# Refining an antibody Fv against phosphoribosyl-ATP pyrophosphatase

The target, a bacterial phosphoribosyl-ATP pyrophosphatase: MNNEQSLAFLSKLEKVIQDRLQNPSEESYTSKIAQKGVNKVAQKVGEEAVETVIEAVNGTEELLKEEAADLIYHLLLLLNYKGLELKDIVKVLEKRHS

The starting Fv: VH: QVQLVESGGGVVQPGRSLRLSCAASGFTFSRSDMHWVRQTPDRGLEWVAIIKYEGGKTFYADSVKGRFTISRDNYKNTLYLQMNSLRAEDTAVYFCARLVLIIGIGPGADYWGQGTLVTVSS VL: DIQMTQSPSTLSASVGDRVTITCRASQSVGRRLAWYQQKPGKAPKLLIYKADNLATGVPSRFSGSGSGTEFTLTISGLQPDDFVTYYCLQYRSLYTFGQGTKVEIK

Predicted structure:
Amino acid sequence: MNNEQSLAFLSKLEKVIQDRLQNPSEESYTSKIAQKGVNKVAQKVGEEAVETVIEAVNGTEELLKEEAADLIYHLLLLLNYKGLELKDIVKVLEKRHS
Amino acid sequence: QVQLVESGGGVVQPGRSLRLSCAASGFTFSRSDMHWVRQTPDRGLEWVAIIKYEGGKTFYADSVKGRFTISRDNYKNTLYLQMNSLRAEDTAVYFCARLVLIIGIGPGADYWGQGTLVTVSS
Amino acid sequence: DIQMTQSPSTLSASVGDRVTITCRASQSVGRRLAWYQQKPGKAPKLLIYKADNLATGVPSRFSGSGSGTEFTLTISGLQPDDFVTYYCLQYRSLYTFGQGTKVEIK
């Protein structure tokens, strides 16, 4: 899988998160966390960020990848919970680079 | 429908060998990390081994390291446990499992077989 | 090796009770702790993963909390089917089950 295909998966993941927010399900992790409100979603971002730091400093490559994946997932969830999308964040970064 | 069906258990003498098999269906076996877990009434559940799907890396509990070998055949959708130099303390019900402890979009679901009994006795 | 200790080993309770089972790790496992339920003659069933996330199909009366070295499973309003055995599992460094907690009817 090349870099474009890997990054395109983030868009697919975001679409699934958006669907789970709009069409809640008792079986969906996304729906369950979102139903608990923004404070819980934000708490998950903070928890995964801390776990990512711990694994980066004193863990393994495998565990770091796992925690970073969890962090990215919850960040996408938080953004979409607040009505933003990944592309809005990318635009901020693009503007700074130019 | 997910199924994991263990076979190959039985009664063997100490020092002998036995090979367990686990037939898998209803999920993408070739993309799954697979485990063996054993259980006795007095010690409960004990993790035995994992084989990763990517690269085929294997890891073992200290109690079986050097004696047991986990392997897989992705063409046959079959997981194996080769058990050598068996000891009385290896007597247990052996479960084949797919442990999925991942936060994600899909359901976080384990799959376990029914177990197969191995008795190591003189 | 990370060792896991559950307490209590046996717990007596009545239908409708709120019970708490504790699991302690010999070293930090972060949030990589799961809870399993096992009925007699059956394979274990995942209840909770990553400390506090309910697995699919698990009733909301089950909850988990904790991080690092101390974790709890709470069952609010015990039902007849809950009088079975519970195990914790750490999965930060390989895999280690606790010794189990049997919940018995009083």

The site is mostly helical, with an acidic face that includes target Glu47, Glu48, Glu51, Glu55, Glu67 and Asp70, bordered by Lys40 and Lys44. The light-chain loops cover this region, while heavy-chain CDR-H3 reaches a more hydrophobic patch around target Leu13, Val16, Tyr29 and Tyr73. Numbering is sequential along each chain rather than by an antibody scheme.

All structures and binding changes here are computed predictions, not measurements.

## Round 1: light-chain Gly30Leu

The predicted verdict on Gly30Leu is a gain. Glycine only grazes target Glu51, whereas leucine lies against Glu51, Ile54 and Glu55, and light-chain Arg31 and Lys50 acquire salt bridges to target Glu51. The added side chain probably fills unused space and settles CDR-L1 against the helix. This design becomes the running best.

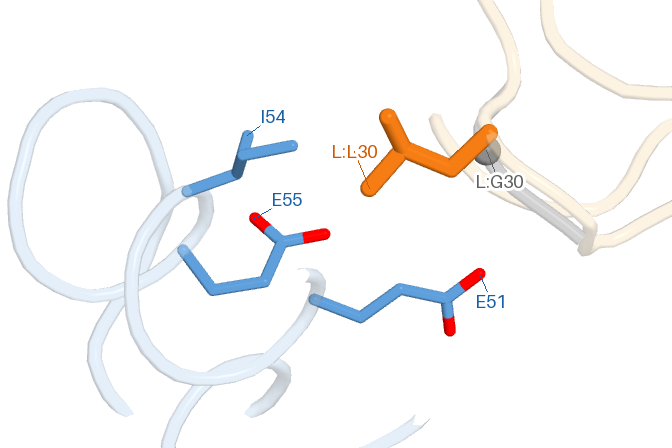
Light-chain Gly30Leu, with the old residue in gray, the new in orange, and target Glu51, Ile54 and Glu55 in blue. Only one of the repeated predictions is pictured each time, with dashes for its possible hydrogen bonds; the text counts only contacts that most of the models share.

## Round 2: light-chain Arg32Tyr and Asn53Ile

This variant is expected to bind far worse than the running best. Arg32 pairs with target Glu66 and Glu67, and Asn53 hydrogen-bonds to target Lys44. Tyrosine lacks the charge and isoleucine the polar group, so either could be responsible, but there is no reliable structure to inspect.

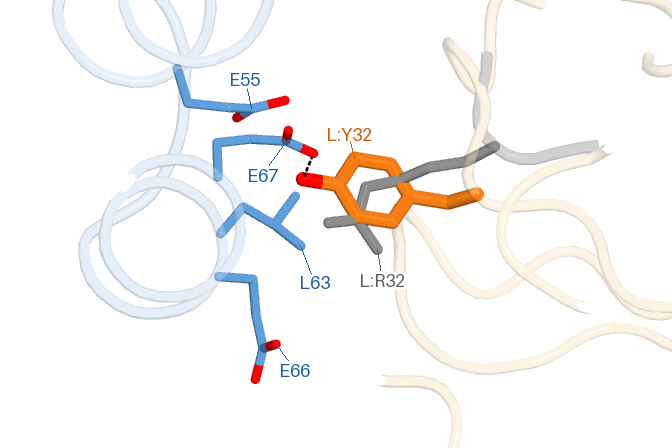
Light-chain Arg32Tyr beside target Glu55, Leu63, Glu66 and Glu67.

## Round 3: light-chain Leu30Tyr

With Leu30Tyr, predicted binding falls below the running best. Tyrosine keeps only the packing against target Ile54, and salt bridges disappear between light-chain Lys50 and target Glu51 and between light-chain Asp52 and target Lys40. A rigid ring seems to fit less well here than an aliphatic chain, so leucine stays.

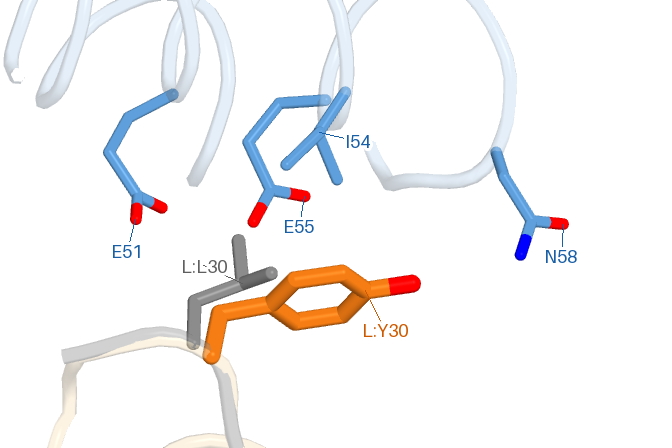
Light-chain Leu30Tyr with target Glu51, Ile54, Glu55 and Asn58.

## Round 4: heavy-chain Ile103Arg and light-chain Tyr49Thr

The model returns severely impaired binding for this pair. Ile103 sits among target Tyr29, Tyr73 and His74, while framework Tyr49 just brushes target Tyr29. Burying a charge among those rings may be costly, though the variant cannot be placed with confidence and the threonine may contribute.

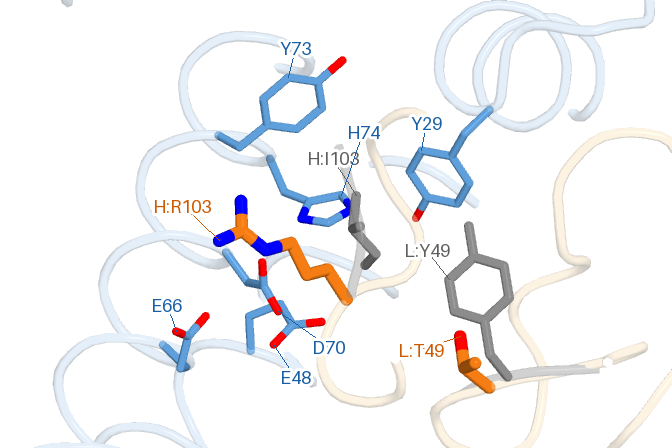
Heavy-chain Ile103Arg and light-chain Tyr49Thr near target Tyr29, Asp70, Tyr73 and His74.

## Round 5: light-chain Leu30Arg and Arg92Ala

Against the running best, these replacements are predicted to make a much poorer binder. Alanine cannot reproduce the Arg92 salt bridge to target Glu55 or its hydrogen bond to the backbone of target Asn58. The leucine at position 30 goes at the same time, and no dependable structure emerges, so the two effects cannot be separated.

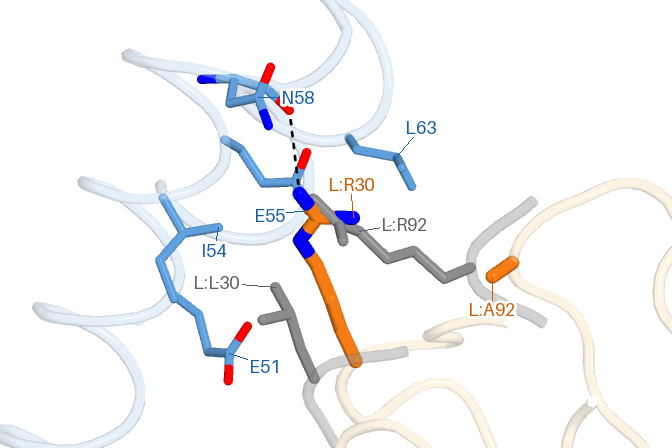
Light-chain Leu30Arg and Arg92Ala with target Glu51, Ile54, Glu55, Asn58 and Leu63.

## Round 6: heavy-chain Ile105Ser and light-chain Leu30Tyr

As for this combination, modelled binding ends up far worse, with no settled placement on the target. Ile105 rests against target Leu13, Val16 and Tyr73, a surface that a small polar serine should cover poorly. Leu30Tyr is already unfavorable alone, and the larger drop suggests that serine adds to the damage.

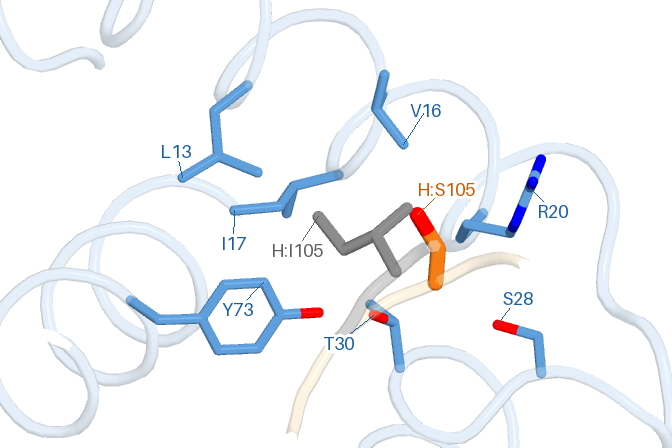
Heavy-chain Ile105Ser among target Leu13, Val16, Arg20 and Tyr73.

## Round 7: heavy-chain Ile105Leu

For Ile105Leu, the computed verdict is neutral. Leucine covers the same target Leu13, Val16 and Tyr73 and adds a backbone hydrogen bond to target Arg20, without evident benefit. The patch appears to care more about hydrophobic bulk than branching. The running best keeps isoleucine.

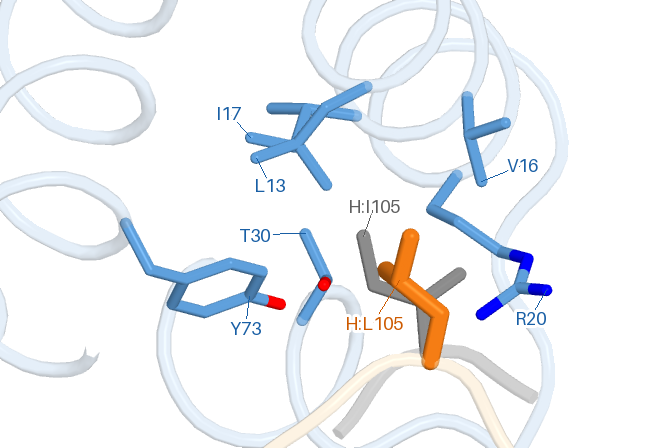
Heavy-chain Ile105Leu facing target Leu13, Val16, Arg20 and Tyr73.

## Round 8: light-chain Ala55Gln and Arg92Lys

This variant is predicted to bind far worse, and its bound arrangement is uncertain. Lysine retains the charge of Arg92 but may not span target Glu55 and Asn58 as a guanidinium does. Equally, glutamine could crowd the spot where Ala55 skims target Lys32.

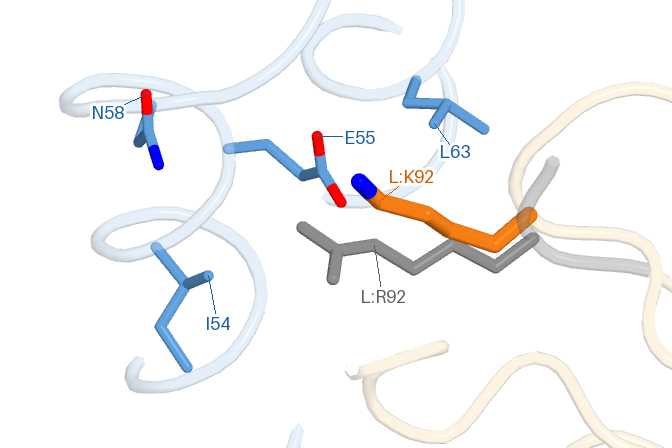
Light-chain Arg92Lys near target Ile54, Glu55, Asn58 and Leu63.

## Round 9: light-chain Asp52Arg

With Asp52Arg, the Fv ranks far below the running best in predicted binding. Aspartate bridges target Lys40 and Lys44, although it also lies near target Glu47. No trustworthy structure results, but the likely explanation is that reversing the charge turns attraction to the lysines into repulsion, outweighing anything the glutamate offers.

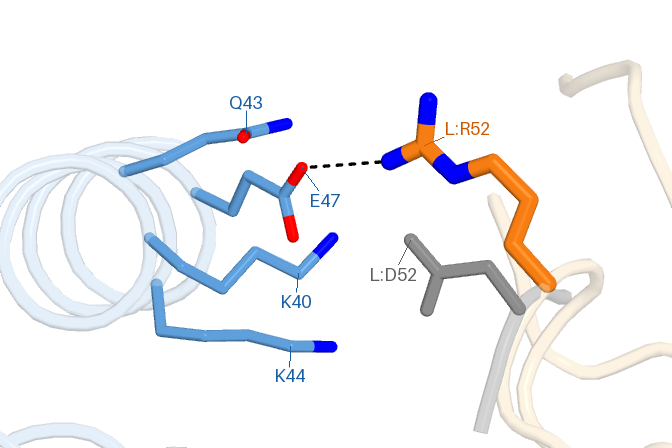
Light-chain Asp52Arg with target Lys40, Gln43, Lys44 and Glu47.

## Round 10: light-chain Ser93Asn

The model gives essentially unaltered binding for Ser93Asn. Neither side chain holds a lasting contact with the target, which probably explains the indifference. A backbone hydrogen bond appears between heavy-chain Ile105 and target Arg20, but the replacement is not carried forward.

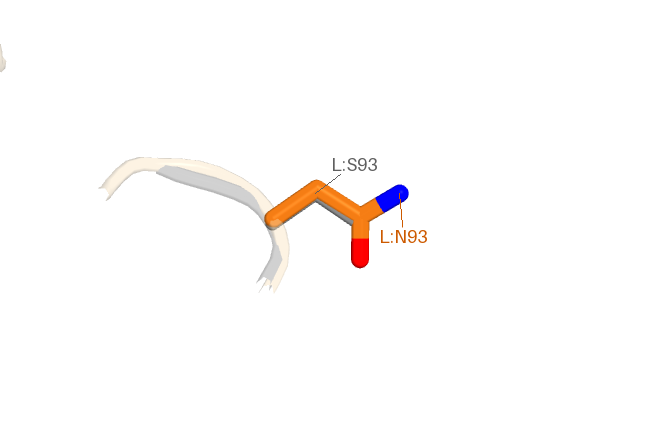
Light-chain Ser93Asn, with no target residue near enough to draw.

## Round 11: light-chain Leu30Phe and Arg31Tyr

Relative to the running best, this pair is predicted to leave a far weaker binder. Arg31 forms salt bridges with target Glu47, Glu48 and Glu51, which tyrosine cannot replace, and phenylalanine puts a ring back at position 30. Both are plausible liabilities, though the complex is too uncertain to show either.

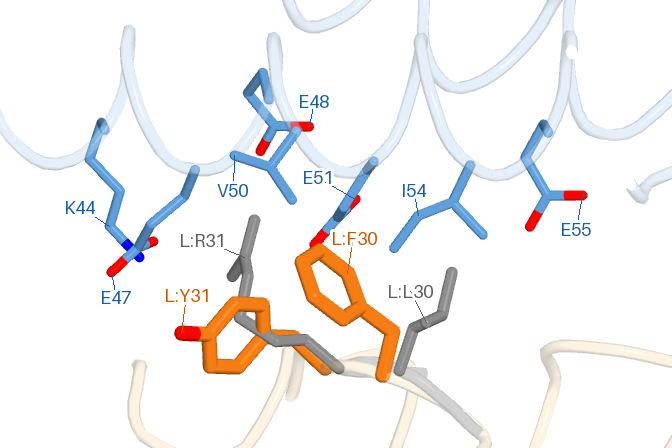
Light-chain Leu30Phe and Arg31Tyr along target Glu47, Glu48, Glu51, Ile54 and Glu55.

## Round 12: light-chain Lys50Asn and Thr56His

Here computed binding ends up much worse, without a credible bound structure. Lys50 pairs with target Glu48, Glu51, Glu67 and Asp70, and a short neutral asparagine would presumably leave that cluster poorly compensated. Histidine might also disturb the contact that Thr56 makes with target Glu27.

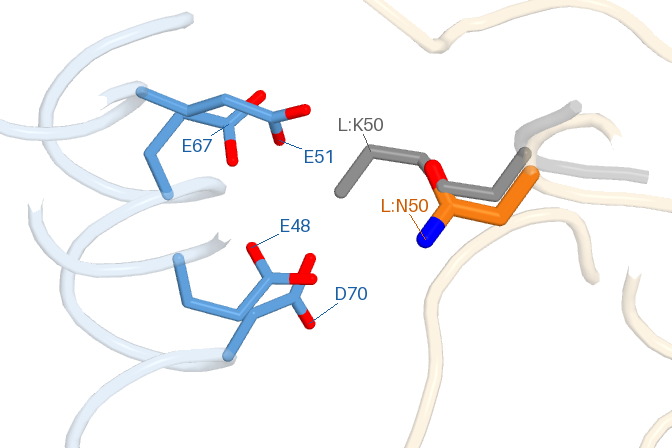
Light-chain Lys50Asn amid target Glu48, Glu51, Glu67 and Asp70.

## Round 13: heavy-chain Val100Phe and Gly104Pro

The predicted verdict on these replacements is a gain. Position 100 has no persistent target contact before or after. Gly104 lightly touches target Tyr29, whereas Pro104 and its neighbor Ile105 make backbone hydrogen bonds to target Arg20. Some contacts lapse, including heavy-chain Ile103 with target His74 and light-chain Arg32 with target Glu66.

The contacts alone do not explain the improvement. Proline may stiffen CDR-H3, or phenylalanine may support it from within. Both enter the running best.

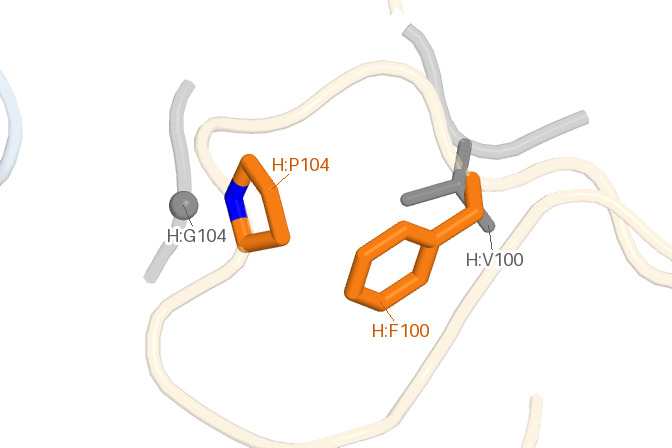
Heavy-chain Val100Phe and Gly104Pro, with no target residue within drawing distance.

## Round 14: light-chain Leu30Arg and Thr56Leu

This variant is expected to bind better than the running best. Leu30 by now leans on target Ile54 and Glu55; arginine lies along Ile54 and Glu51 and forms a salt bridge with the latter. Leu56 packs against target Glu27, which threonine scarcely reaches. Meanwhile, light-chain Lys50 gives up target Glu51, and heavy-chain Pro104 trades its bond to target Arg20 for contact with Tyr29.

Both replacements are kept, with neither isolated as the cause. Since Arg30 is accommodated here, suspicion for round 5 shifts toward Arg92Ala, although the background differs.

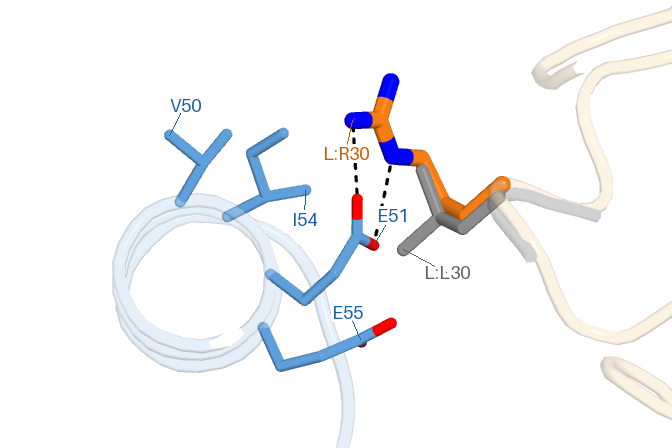
Light-chain Leu30Arg beside target Val50, Glu51, Ile54 and Glu55.

## Round 15: light-chain Asp52Asn and Leu56Trp

With this pair, modelled binding drops below the running best. Asparagine reduces the salt bridge with target Lys44 to a hydrogen bond, while tryptophan meets target Glu27 as leucine does. Losing the negative charge is a plausible cause, consistent with round 9, but the bulkier ring may matter too. Neither is kept.

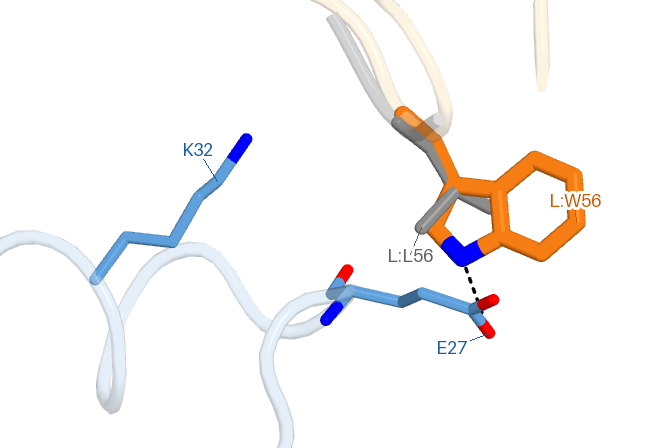
Light-chain Leu56Trp near target Glu27 and Lys32.

## Heavy-chain Val100Phe and Gly104Pro with light-chain Gly30Arg and Thr56Leu

The overall best design comes from round 14 and is predicted to bind far better than the start.

Its sequence: VH: QVQLVESGGGVVQPGRSLRLSCAASGFTFSRSDMHWVRQTPDRGLEWVAIIKYEGGKTFYADSVKGRFTISRDNYKNTLYLQMNSLRAEDTAVYFCARLFLIIPIGPGADYWGQGTLVTVSS VL: DIQMTQSPSTLSASVGDRVTITCRASQSVRRRLAWYQQKPGKAPKLLIYKADNLALGVPSRFSGSGSGTEFTLTISGLQPDDFVTYYCLQYRSLYTFGQGTKVEIK

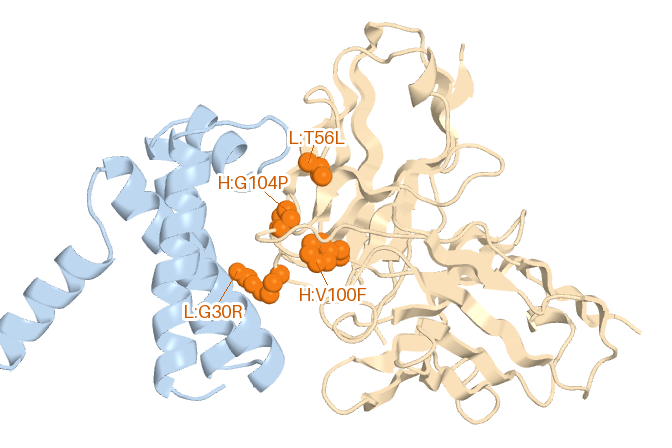
The whole final complex, with the target pale blue, the Fv pale orange, and side chains that differ from the start as orange spheres.

## What this target wants

The predictions favor positive light-chain side chains across the acidic face: Arg31 at target Glu47, Arg32 at Glu67, Lys50 among Glu48, Glu67 and Asp70, and Arg92 at Glu55. The exception is light-chain position 52, where aspartate answers target Lys44. Light-chain position 30 does best with leucine or arginine lying against target Ile54, and leucine fits light-chain position 56.

On the heavy chain, they favor aliphatic residues at 103 and 105 against target Leu13, Tyr29 and Tyr73, with Phe100 and Pro104 supported only as a pair.

They argue against a ring at light-chain position 30 and a positive charge at 52. Replacing the basic light-chain residues or making heavy-chain 103 or 105 polar also looks unfavorable, though that evidence comes from paired replacements.